Student: The target is the DNA replication and repair protein RecF, from Bacillota.

Target sequence: MNIRYIKLSDMYVTQHNAKGFRNLENASFSPDRSINIIFGENGQGKTNLIESIWLFTGCHSFRTRKNSQLIREGCESSLLDISFFAFDREQSARLELTDKKNVWINGVHKDTPRRLIGEFPAVLFSPATLSIVQDGPGERRKFIDIAISLVKPNYAGILSRYIKTLSERNALLRQAAAGGNVSSDMFFPWDAQLSSLGAKLLRYRFEYIDMIKKQAAENYSGITAGREKLTVRYDTFCKTSNFDEREAAKLMLDELEKNRENDIRRQFTGTGPHKDDLSFFINKRNARIYGSQGQQRSCALSLKLAEADILEKITEESPIILLDDVMSELDDGRQELLLERLGKRQVFITCCDPSQLLRLQKGKAFEMIEGSINEI

Starting binder: MLSFKIFVFYIPAGDEEGKEKAYKFAEKLKKQTDDDDDEDNVIASEFPDRKVGGEPKTPIVVTLWFKEN

In silico complex, binder last:
């Protein structure tokens, strides 16, 4: 008989402070363990507050890569503090934003925000989330890249190196297209490196997509009361039922070399993970083409709920849920269903008009006015 | 800003000593440039044999990643 350890409590934030961050001069609040409604007019700081919580995931801001845009005008730095219960203990984290990001976890300085990955699990739902089925493949790649980054500390670094190598290869292609002195031998170092990095990205993606296709299908079945079936397909140049990283690298190298003449003409690398996509099928019909707006939104919700479920399975902790201006895009039935499916997770909801959400019998409400936050 | 340098070693096919030297170069380079939290600042990859100058060679590609400025 195996000994089972009983979890004492699911994760929840107890205190948060954002100082000198965006339009937040010194915003501090004590969230409820369940539902937190953050309301106010557009531009008052609702999304800024959500972003200040999101950064504790160790991921980049969902709005900018530049720390200068995060720091309040007239300030030299931003300081973010969060107190939370997680992994059956009290925890704290601090972020100091200058031209760098400095991190403290439980009072211990860390040299990189990467050390936060897995320590503060959170999932963001945004308006872009609800249109992922209809949007272009770039948005779907962004979705999967963020989802993997939440659980894999090394993924973002590999992705950045892939993108840098891709940029350099594309520059070489443009030089060749302009009649520059570029031999086929000059491409090999870039082709080889791009293939090696691309295969590493594909390994992470195949592993994650295998999980999300199963979990999203299960969630969609629950949302539609078993009436509809969701299938997720990964569209990649690497066609295989049994992925192998070394074979993927060989395949990508062969494709880059085979297509070099075409790539020169279009001045763009046409093969690799940067061209991949996800396709969604509802009852075997392409959801982007044939799905109603309601079906497409239910598909998007099923995918984001699956992201939260996978994050919970991997970290063994209940993720914080951030709903940034999403609820107004959902009818009452879908709003109630979403909250039911989130279960015991702590939730932060931003909205302009809280009246419909205030009918909920639990939680706290906070008003945002010009970067200040006040409990109602 | 992220930057890199690429070193390509064309090893005669079947020359295991040559391969070992290329991998040792990568290991030495990693030690000289080790960054506490960047485990992949030096990446070495071996590729299938290809003809270079009419002779089959095994390419080993070593990349050094670094931040400028």
């Amino acid at each position: 008989m195996n000994i089972r350890y009983i979890k004492l409590s699911d994760m929840y934030v107890t205190q948060h402070n954002a100082k000198g961050f965006r339009n937040l001069e010194n915003a501090s609040f004590s969230p409820d363990r369940s539902i937190n409604i953050i309301f106010g007019e557009n531009g008052q700081g609702k999304t800024n507050l959500i972003e200040s919580i999101w950064l504790f995931t160790g991921c980049h801001s969902f709005r900018t890569r530049k720390n200068s845009q995060l720091i309040r005008e007239g300030c030299e730095s931003s300081l973010l503090d969060i107190s939370f219960f997680a992994f059956d203990r009290e925890q704290s984290a601090r972020l100091e934003l200058t031209d760098k990001k400095n991190v403290w976890i439980n009072g211990v300085h860390k040299d990189t925000p990467r050390r936060l990955i897995g320590e503060f699990p959170a999932v963001l739902f945004s308006p872009a989330t609800l249109s992922i089925v209809q949007d272009g493949p770039g948005e779907r790649r962004k979705f999967i890249d963020i989802a993997i980054s939440l659980v894999k500390p090394n993924y973002a670094g590999i992705l950045s190196r892939y993108i840098k190598t891709l940029s350099e290869r594309n520059a070489l292609l443009r030089q060749a297209a302009a009649g520059g002195n570029v031999s086929s031998d000059m491409f090999f170092p870039w082709d080889a490196q791009l293939s090696s990095l691309g295969a590493k990205l594909l390994r992470y993606r195949f592993e994650y997509i295998d999980m999300i296709k199963k979990q999203a299908a299960e969630n969609y079945s629950g949302i539609t009361a078993g009436r509809e079936k969701l299938t997720v397909r990964y569209d990649t140049f690497c066609k295989t039922s049994n992925f192998d990283e070394r074979e993927a690298a060989k395949l990508m190298l062969d494709e880059l070399e085979k297509n070099r003449e075409n790539d020169i003409r279009r001045q763009f690398t046409g093969t690799g993970p940067h061209k991949d996509d996800l396709s969604f099928f509802i009852n075997k019909r392409n959801a982007r083409i044939y799905g109603s707006q309601g079906q497409q939104r239910s598909c998007a919700l099923s995918l984001k709920l699956a992201e939260a479920d996978i994050l919970e399975k991997i970290t063994e902790e209940s993720p914080i849920i951030l709903l940034d201006d999403v609820m107004s895009e959902l009818d009452d039935g879908r709003q109630e269903l979403l909250l039911e499916r989130l279960g015991k997770r702590q939730v932060f909801i931003t909205c302009c008009d809280p009246s419909q959400l205030l009918r909920l019998q639990k939680g706290k409400a906070f008003e945002m006015i010009e970067g200040s936050i006040n409990e109602i | 800003m992220l930057s890199f340098k690429i070193f390509v070693f064309y090893i005669p096919a079947g020359d295991e000593e040559g391969k070992e030297k290329a991998y040792k170069f990568a290991e030495k380079l990693k030690k000289q440039t080790d960054d506490d939290d960047d485990e992949d600042n030096v990446i070495a990859s071996e590729f299938p044999d290809r003809k270079v100058g009419g002779e089959p060679k095994t390419p080993i590609v070593v990349t050094l990643w670094f931040k400028e400025n």

Tutor: All structures here, and all verdicts on whether a change strengthens, weakens or preserves binding, are computed rather than measured.

Student: What happens if the binder takes Glu39Ala, Asn41Gln and Phe47Leu?

Tutor: Predicted affinity is far lower, and the candidate cannot be placed reliably on the target. The binder's loop residues Glu39 and Asn41 only graze RecF, whereas Phe47, on strand 2, rests against the target's Ala192 and Leu253. Leucine may fill that hydrophobic patch poorly, but the three changes cannot be separated. The starting design remains our reference.

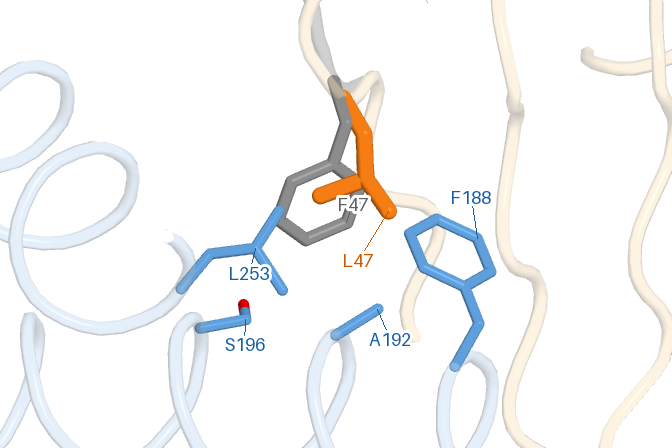
Phe47Leu, overlaid on the earlier pose near target Phe188, Ala192, Ser196 and Leu253, with the old side chain gray, the new one orange and target residues blue. In every panel, a dashed line is a polar contact in that particular model; the text counts only contacts that most of the models share.

Student: What about Leu2Met, Asp37Leu and Arg50Gly?

Tutor: Together they are expected to hurt. On strand 1, Leu2 lies against the target's Ser160 and Arg161, while methionine only brushes Arg161 and Lys164. Leu37 removes a negative charge near target Asp111 but gives up contact with Thr112. Glycine at 50, on strand 3, loses both a salt bridge to RecF's Glu257 and contact with Phe188, plausibly a substantial part of the cost.

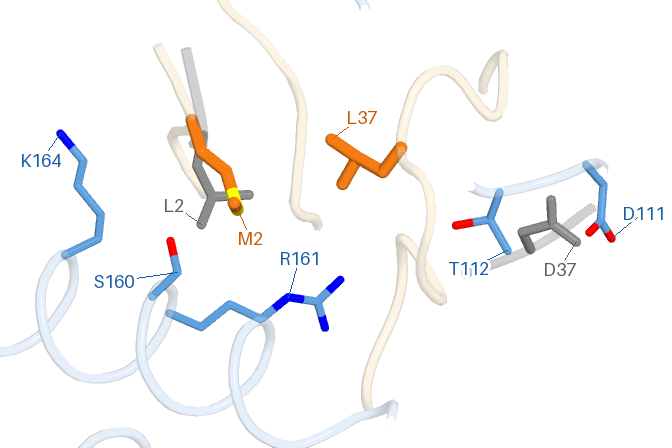
Leu2Met and Asp37Leu with target Asp111, Thr112, Ser160, Arg161 and Lys164.

Student: And Glu39Val, Arg50Phe and Val61Ala?

Tutor: This candidate scores far below the reference, with no dependable pose. Phenylalanine cannot reproduce Arg50's salt bridge, and alanine shortens Val61, a strand 4 residue that touches target Phe188. Either could matter, though that is inference from the old contacts.

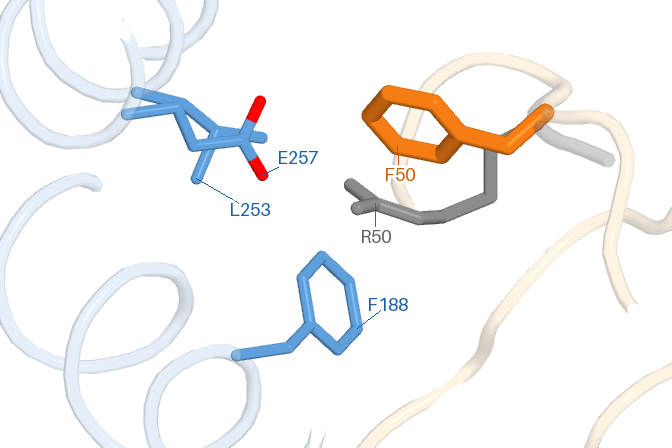
Arg50Phe, overlaid on the earlier pose, with target Phe188, Leu253 and Glu257.

Student: How does Ile6Val do alone?

Tutor: It is predicted to bind more weakly. Ile6, on strand 1, reaches the target's Pro189, Trp190 and Gln193, and valine keeps only Trp190. Binder Pro48 and Val61 also lose contacts, although Phe47 gains one. Isoleucine's extra carbon seems to help fill this spot.

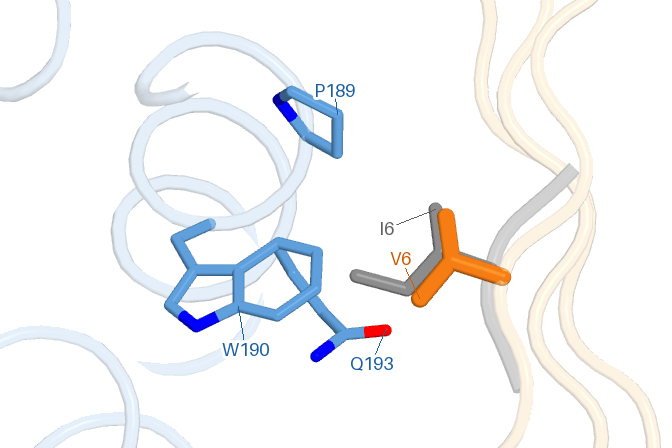
Ile6Val beside target Pro189, Trp190 and Gln193.

Student: What does Asn41Ala do?

Tutor: It is predicted to be beneficial, and becomes the reference. Either side chain just skims target Arg161, so the direct contact explains little. Nearby, binder Asp35 gains a salt bridge to RecF's Arg114, despite approaching the like-charged Asp111, and binder Asp40 settles against Ile158. Perhaps alanine lets the loop sit more favorably.

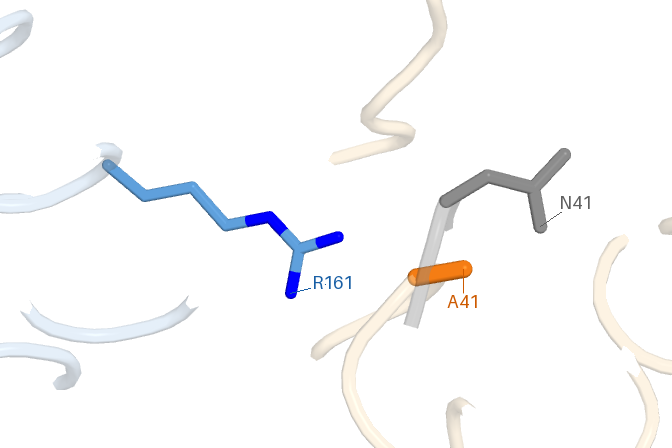
Asn41Ala next to target Arg161.

Student: With Ala41 in place, what about Glu46Arg?

Tutor: Predicted affinity is lower. Glu46, on strand 2, lightly touches the target's Lys250, whereas arginine puts a positive charge near the target's Arg246. Repulsion is a likely reason. Binder Asp40 also loses its backbone hydrogen bond to RecF's Arg161.

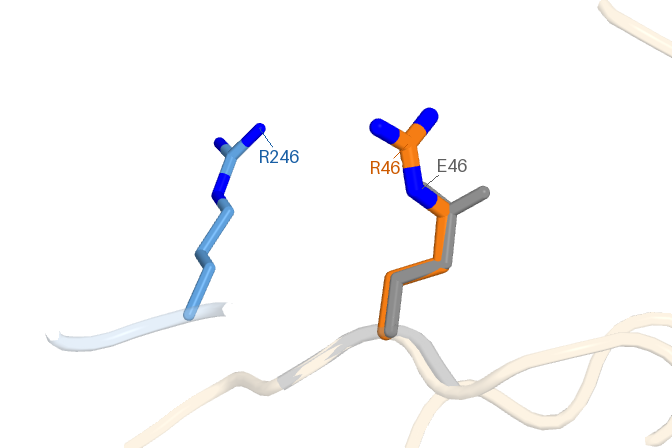
Glu46Arg near target Arg246.

Student: Suppose the changes are Glu39Asp, Asp49Asn and Trp65Phe?

Tutor: The set is predicted to be deleterious. Neither new loop residue, Asp39 or Asn49, holds a contact with the target. Trp65, on strand 4, lies along RecF's Arg161 and Lys164, while phenylalanine keeps Arg161 and trades Lys164 for Gln193 and Leu197. The broader ring may suit those long, positively charged side chains better, but it is not tested alone.

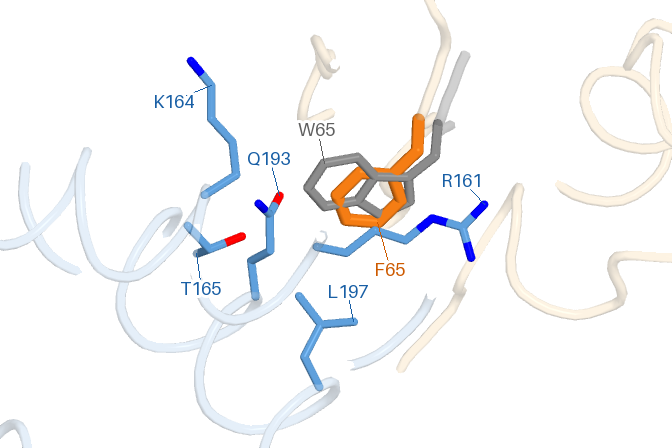
Trp65Phe among target Arg161, Lys164, Thr165, Gln193 and Leu197.

Student: And Leu2Arg?

Tutor: That is expected to hurt. The side chain leaves the target's Ser160 and Arg161 for Trp190, and binder Phe4 and Thr63 lose their packing against Glu168 and Gln193, respectively. A positive charge is probably unwelcome beside RecF's Arg161 and Lys164.

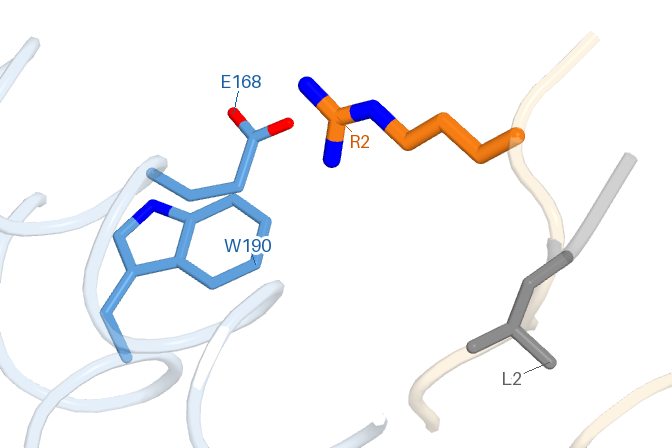
Leu2Arg, with the old binder overlaid on the new pose, near target Glu168 and Trp190.

Student: What comes of Leu2Ala, Asp37Leu and Phe47Ala?

Tutor: The candidate is predicted to bind much more weakly, and its pose shifts. Ala2 merely grazes target Glu168. Leu37 forfeits the salt bridge that Asp37 makes with RecF's Arg115 in this reference. Ala47 abandons the target's Ala192, Ala249 and Leu253. Shrinking two hydrophobic anchors while removing an ion pair could well unseat the binder.

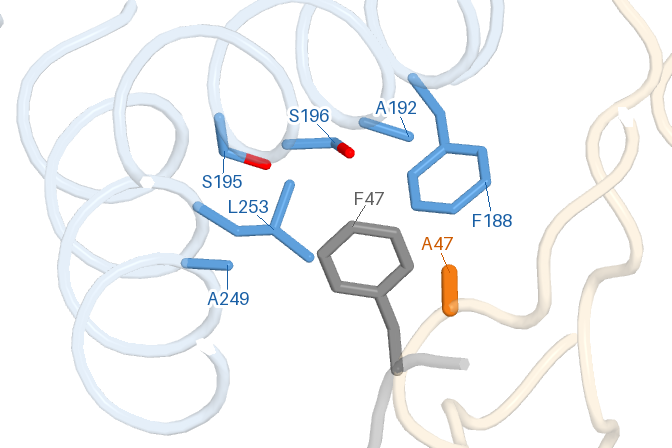
Phe47Ala with target Phe188, Ala192, Ser195, Ser196, Ala249 and Leu253.

Student: How about Phe47Trp?

Tutor: Predicted affinity is higher, so this is the new reference. Tryptophan keeps the target's Ala192, Ala249 and Leu253 and extends to Phe188 and Ser195. Covering more of this mostly nonpolar patch apparently outweighs the hydrogen bonds lost from binder Asp40 to Arg161 and from binder Ser45 to Ser196.

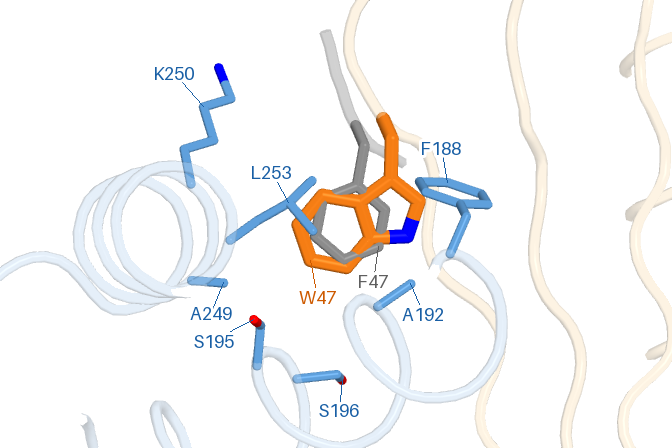
Phe47Trp with target Phe188, Ala192, Ser195, Ala249 and Leu253.

Student: Keeping Trp47, what about Asp37Lys, Ser45Ile and Pro59Ser?

Tutor: They score far below the reference. Lys37 loses the salt bridge to target Arg115, and the binder's Asp35 and Asp40 lose theirs to Arg114 and Lys200. Ile45 stays at the fringe of RecF's Ser196, and Ser59, on strand 4, still meets Phe188. The loop's lost ion pairs are a plausible cause, though no single change can be blamed.

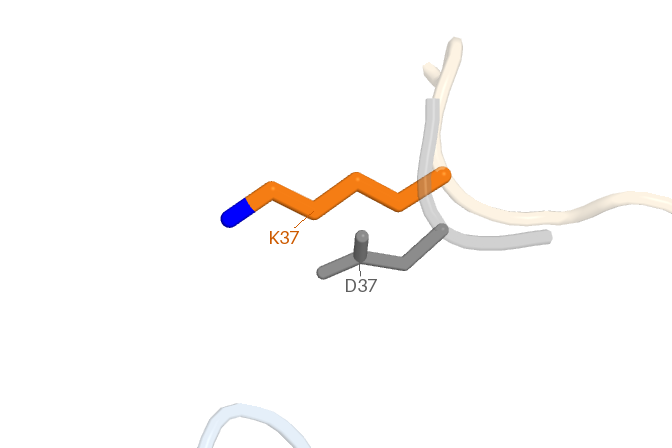
Asp37Lys, with the old binder overlaid on the new pose and no target residue near enough to draw.

Student: And Tyr23Phe, Asp36Lys and Ser45Ala?

Tutor: This combination is expected to help, and all three changes carry forward. Position 23, in the binder's helix, and position 36, in the loop, have no lasting target contact before or after, and 45 still only brushes RecF's Ser196. Binder Asp40 regains its backbone hydrogen bond to Arg161 and leans against Lys200. The effect looks indirect, and the contacts don't reveal which change is responsible.

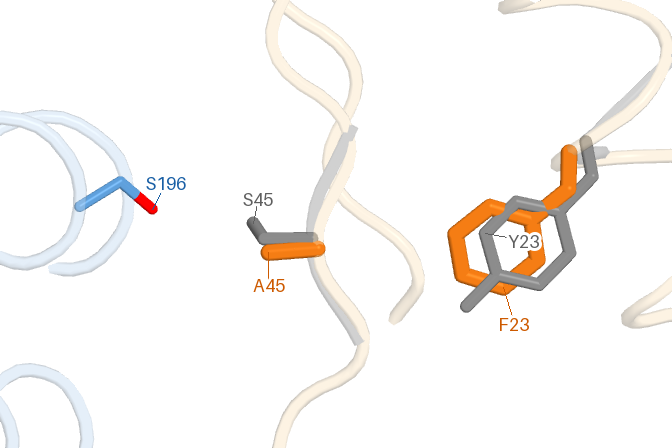
Ser45Ala and Tyr23Phe, with target Ser196.

Student: What do Thr33Lys, Trp47Phe and Pro56Glu do?

Tutor: They are predicted to be deleterious. Positions 33 and 56 stay clear of the target, while the return to phenylalanine at 47 gives up RecF's Phe188 and Ser195. That agrees with the earlier single change favoring tryptophan, although the other two may contribute.

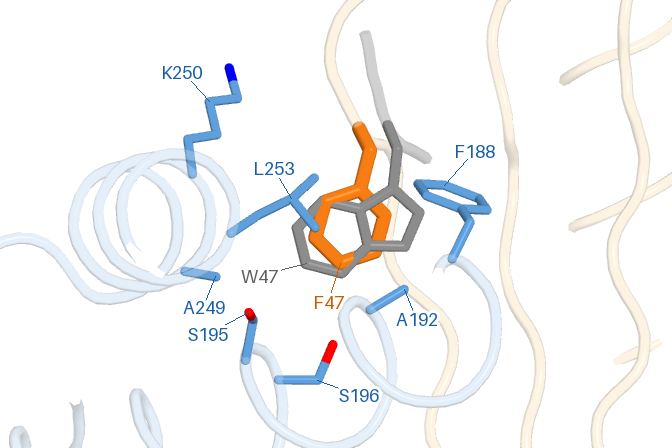
Trp47Phe with target Phe188, Ala192, Ser195, Ala249 and Leu253.

Student: What about Ala41Glu, Pro59Trp and Trp65Gln?

Tutor: Predicted affinity is far lower, and no trustworthy complex emerges. Glutamine removes the ring lying along target Arg161 and Lys164, tryptophan at 59 may crowd target Phe188, and glutamate adds charge to an already acidic binder loop. Without a pose, these remain possibilities.

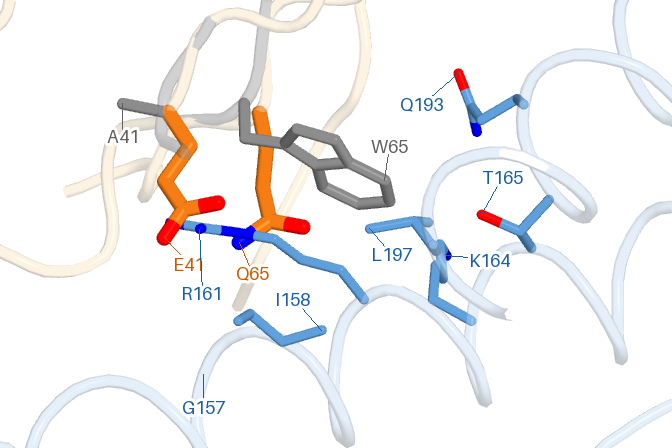
Trp65Gln and Ala41Glu, overlaid on the earlier pose, near target Ile158, Arg161, Lys164 and Gln193.

Student: And Tyr10Arg?

Tutor: It is expected to hurt greatly, leaving the binder's placement uncertain. Tyr10, on strand 1, sits against the target's Phe188. As this is the only change, the aromatic contact seems important, though tyrosine may also support the binder's own fold.

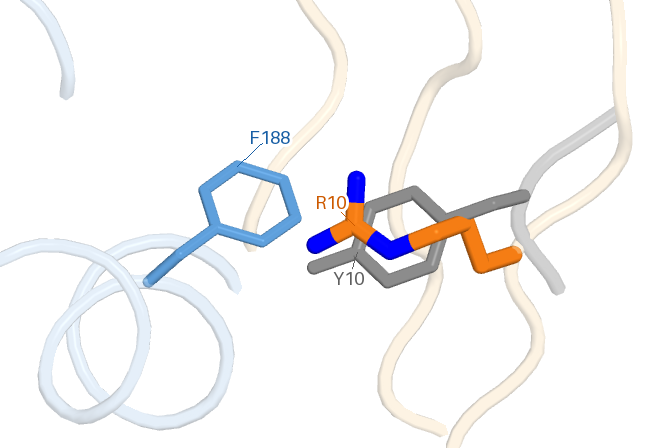
Tyr10Arg, overlaid on the earlier pose, beside target Phe188.

Student: Which design comes out best overall?

Tutor: The one carrying Tyr23Phe, Asp36Lys, Asn41Ala, Ser45Ala and Phe47Trp. It scores far above the start, with a confidently predicted interface.

Final sequence: MLSFKIFVFYIPAGDEEGKEKAFKFAEKLKKQTDDKDDEDAVIAAEWPDRKVGGEPKTPIVVTLWFKEN

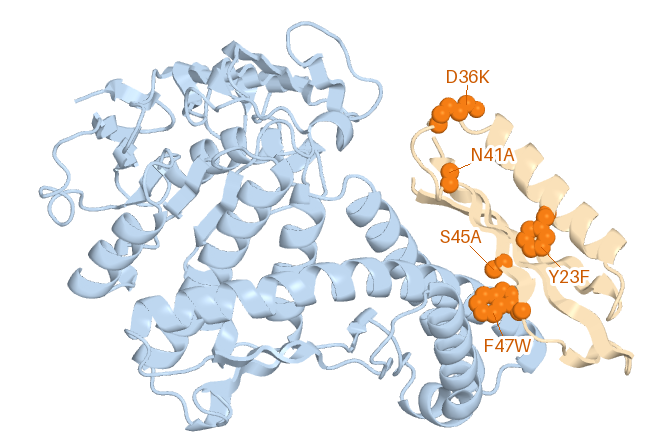
The final complex, with the target pale blue, the binder pale orange and side chains that differ from the start as orange spheres.

Student: So what does this target want from a binder?

Tutor: The predictions favor strands that lay hydrophobic side chains across RecF's helices. Single changes give the clearest evidence: tryptophan at binder position 47 for the patch around Ala192 and Leu253, tyrosine at 10 against Phe188, isoleucine at 6 against Pro189 and Trp190, and leucine rather than arginine at 2. Combined changes suggest keeping Trp65 along the target's Arg161 and Lys164, Arg50 paired with Glu257, and Pro59 and Val61 against Phe188. Binder Phe4 and Thr63 both meet Gln193, but are never varied.

In the binder's loop, the predictions favor a small alanine at 41, and the best model has Asp35, Asp38 and Asp40 pairing with the target's Arg114, Arg161 and Lys200. They argue against shrinking the hydrophobic anchors, breaking those salt bridges, or putting positive charge at binder positions 2 and 46, near RecF's own basic residues.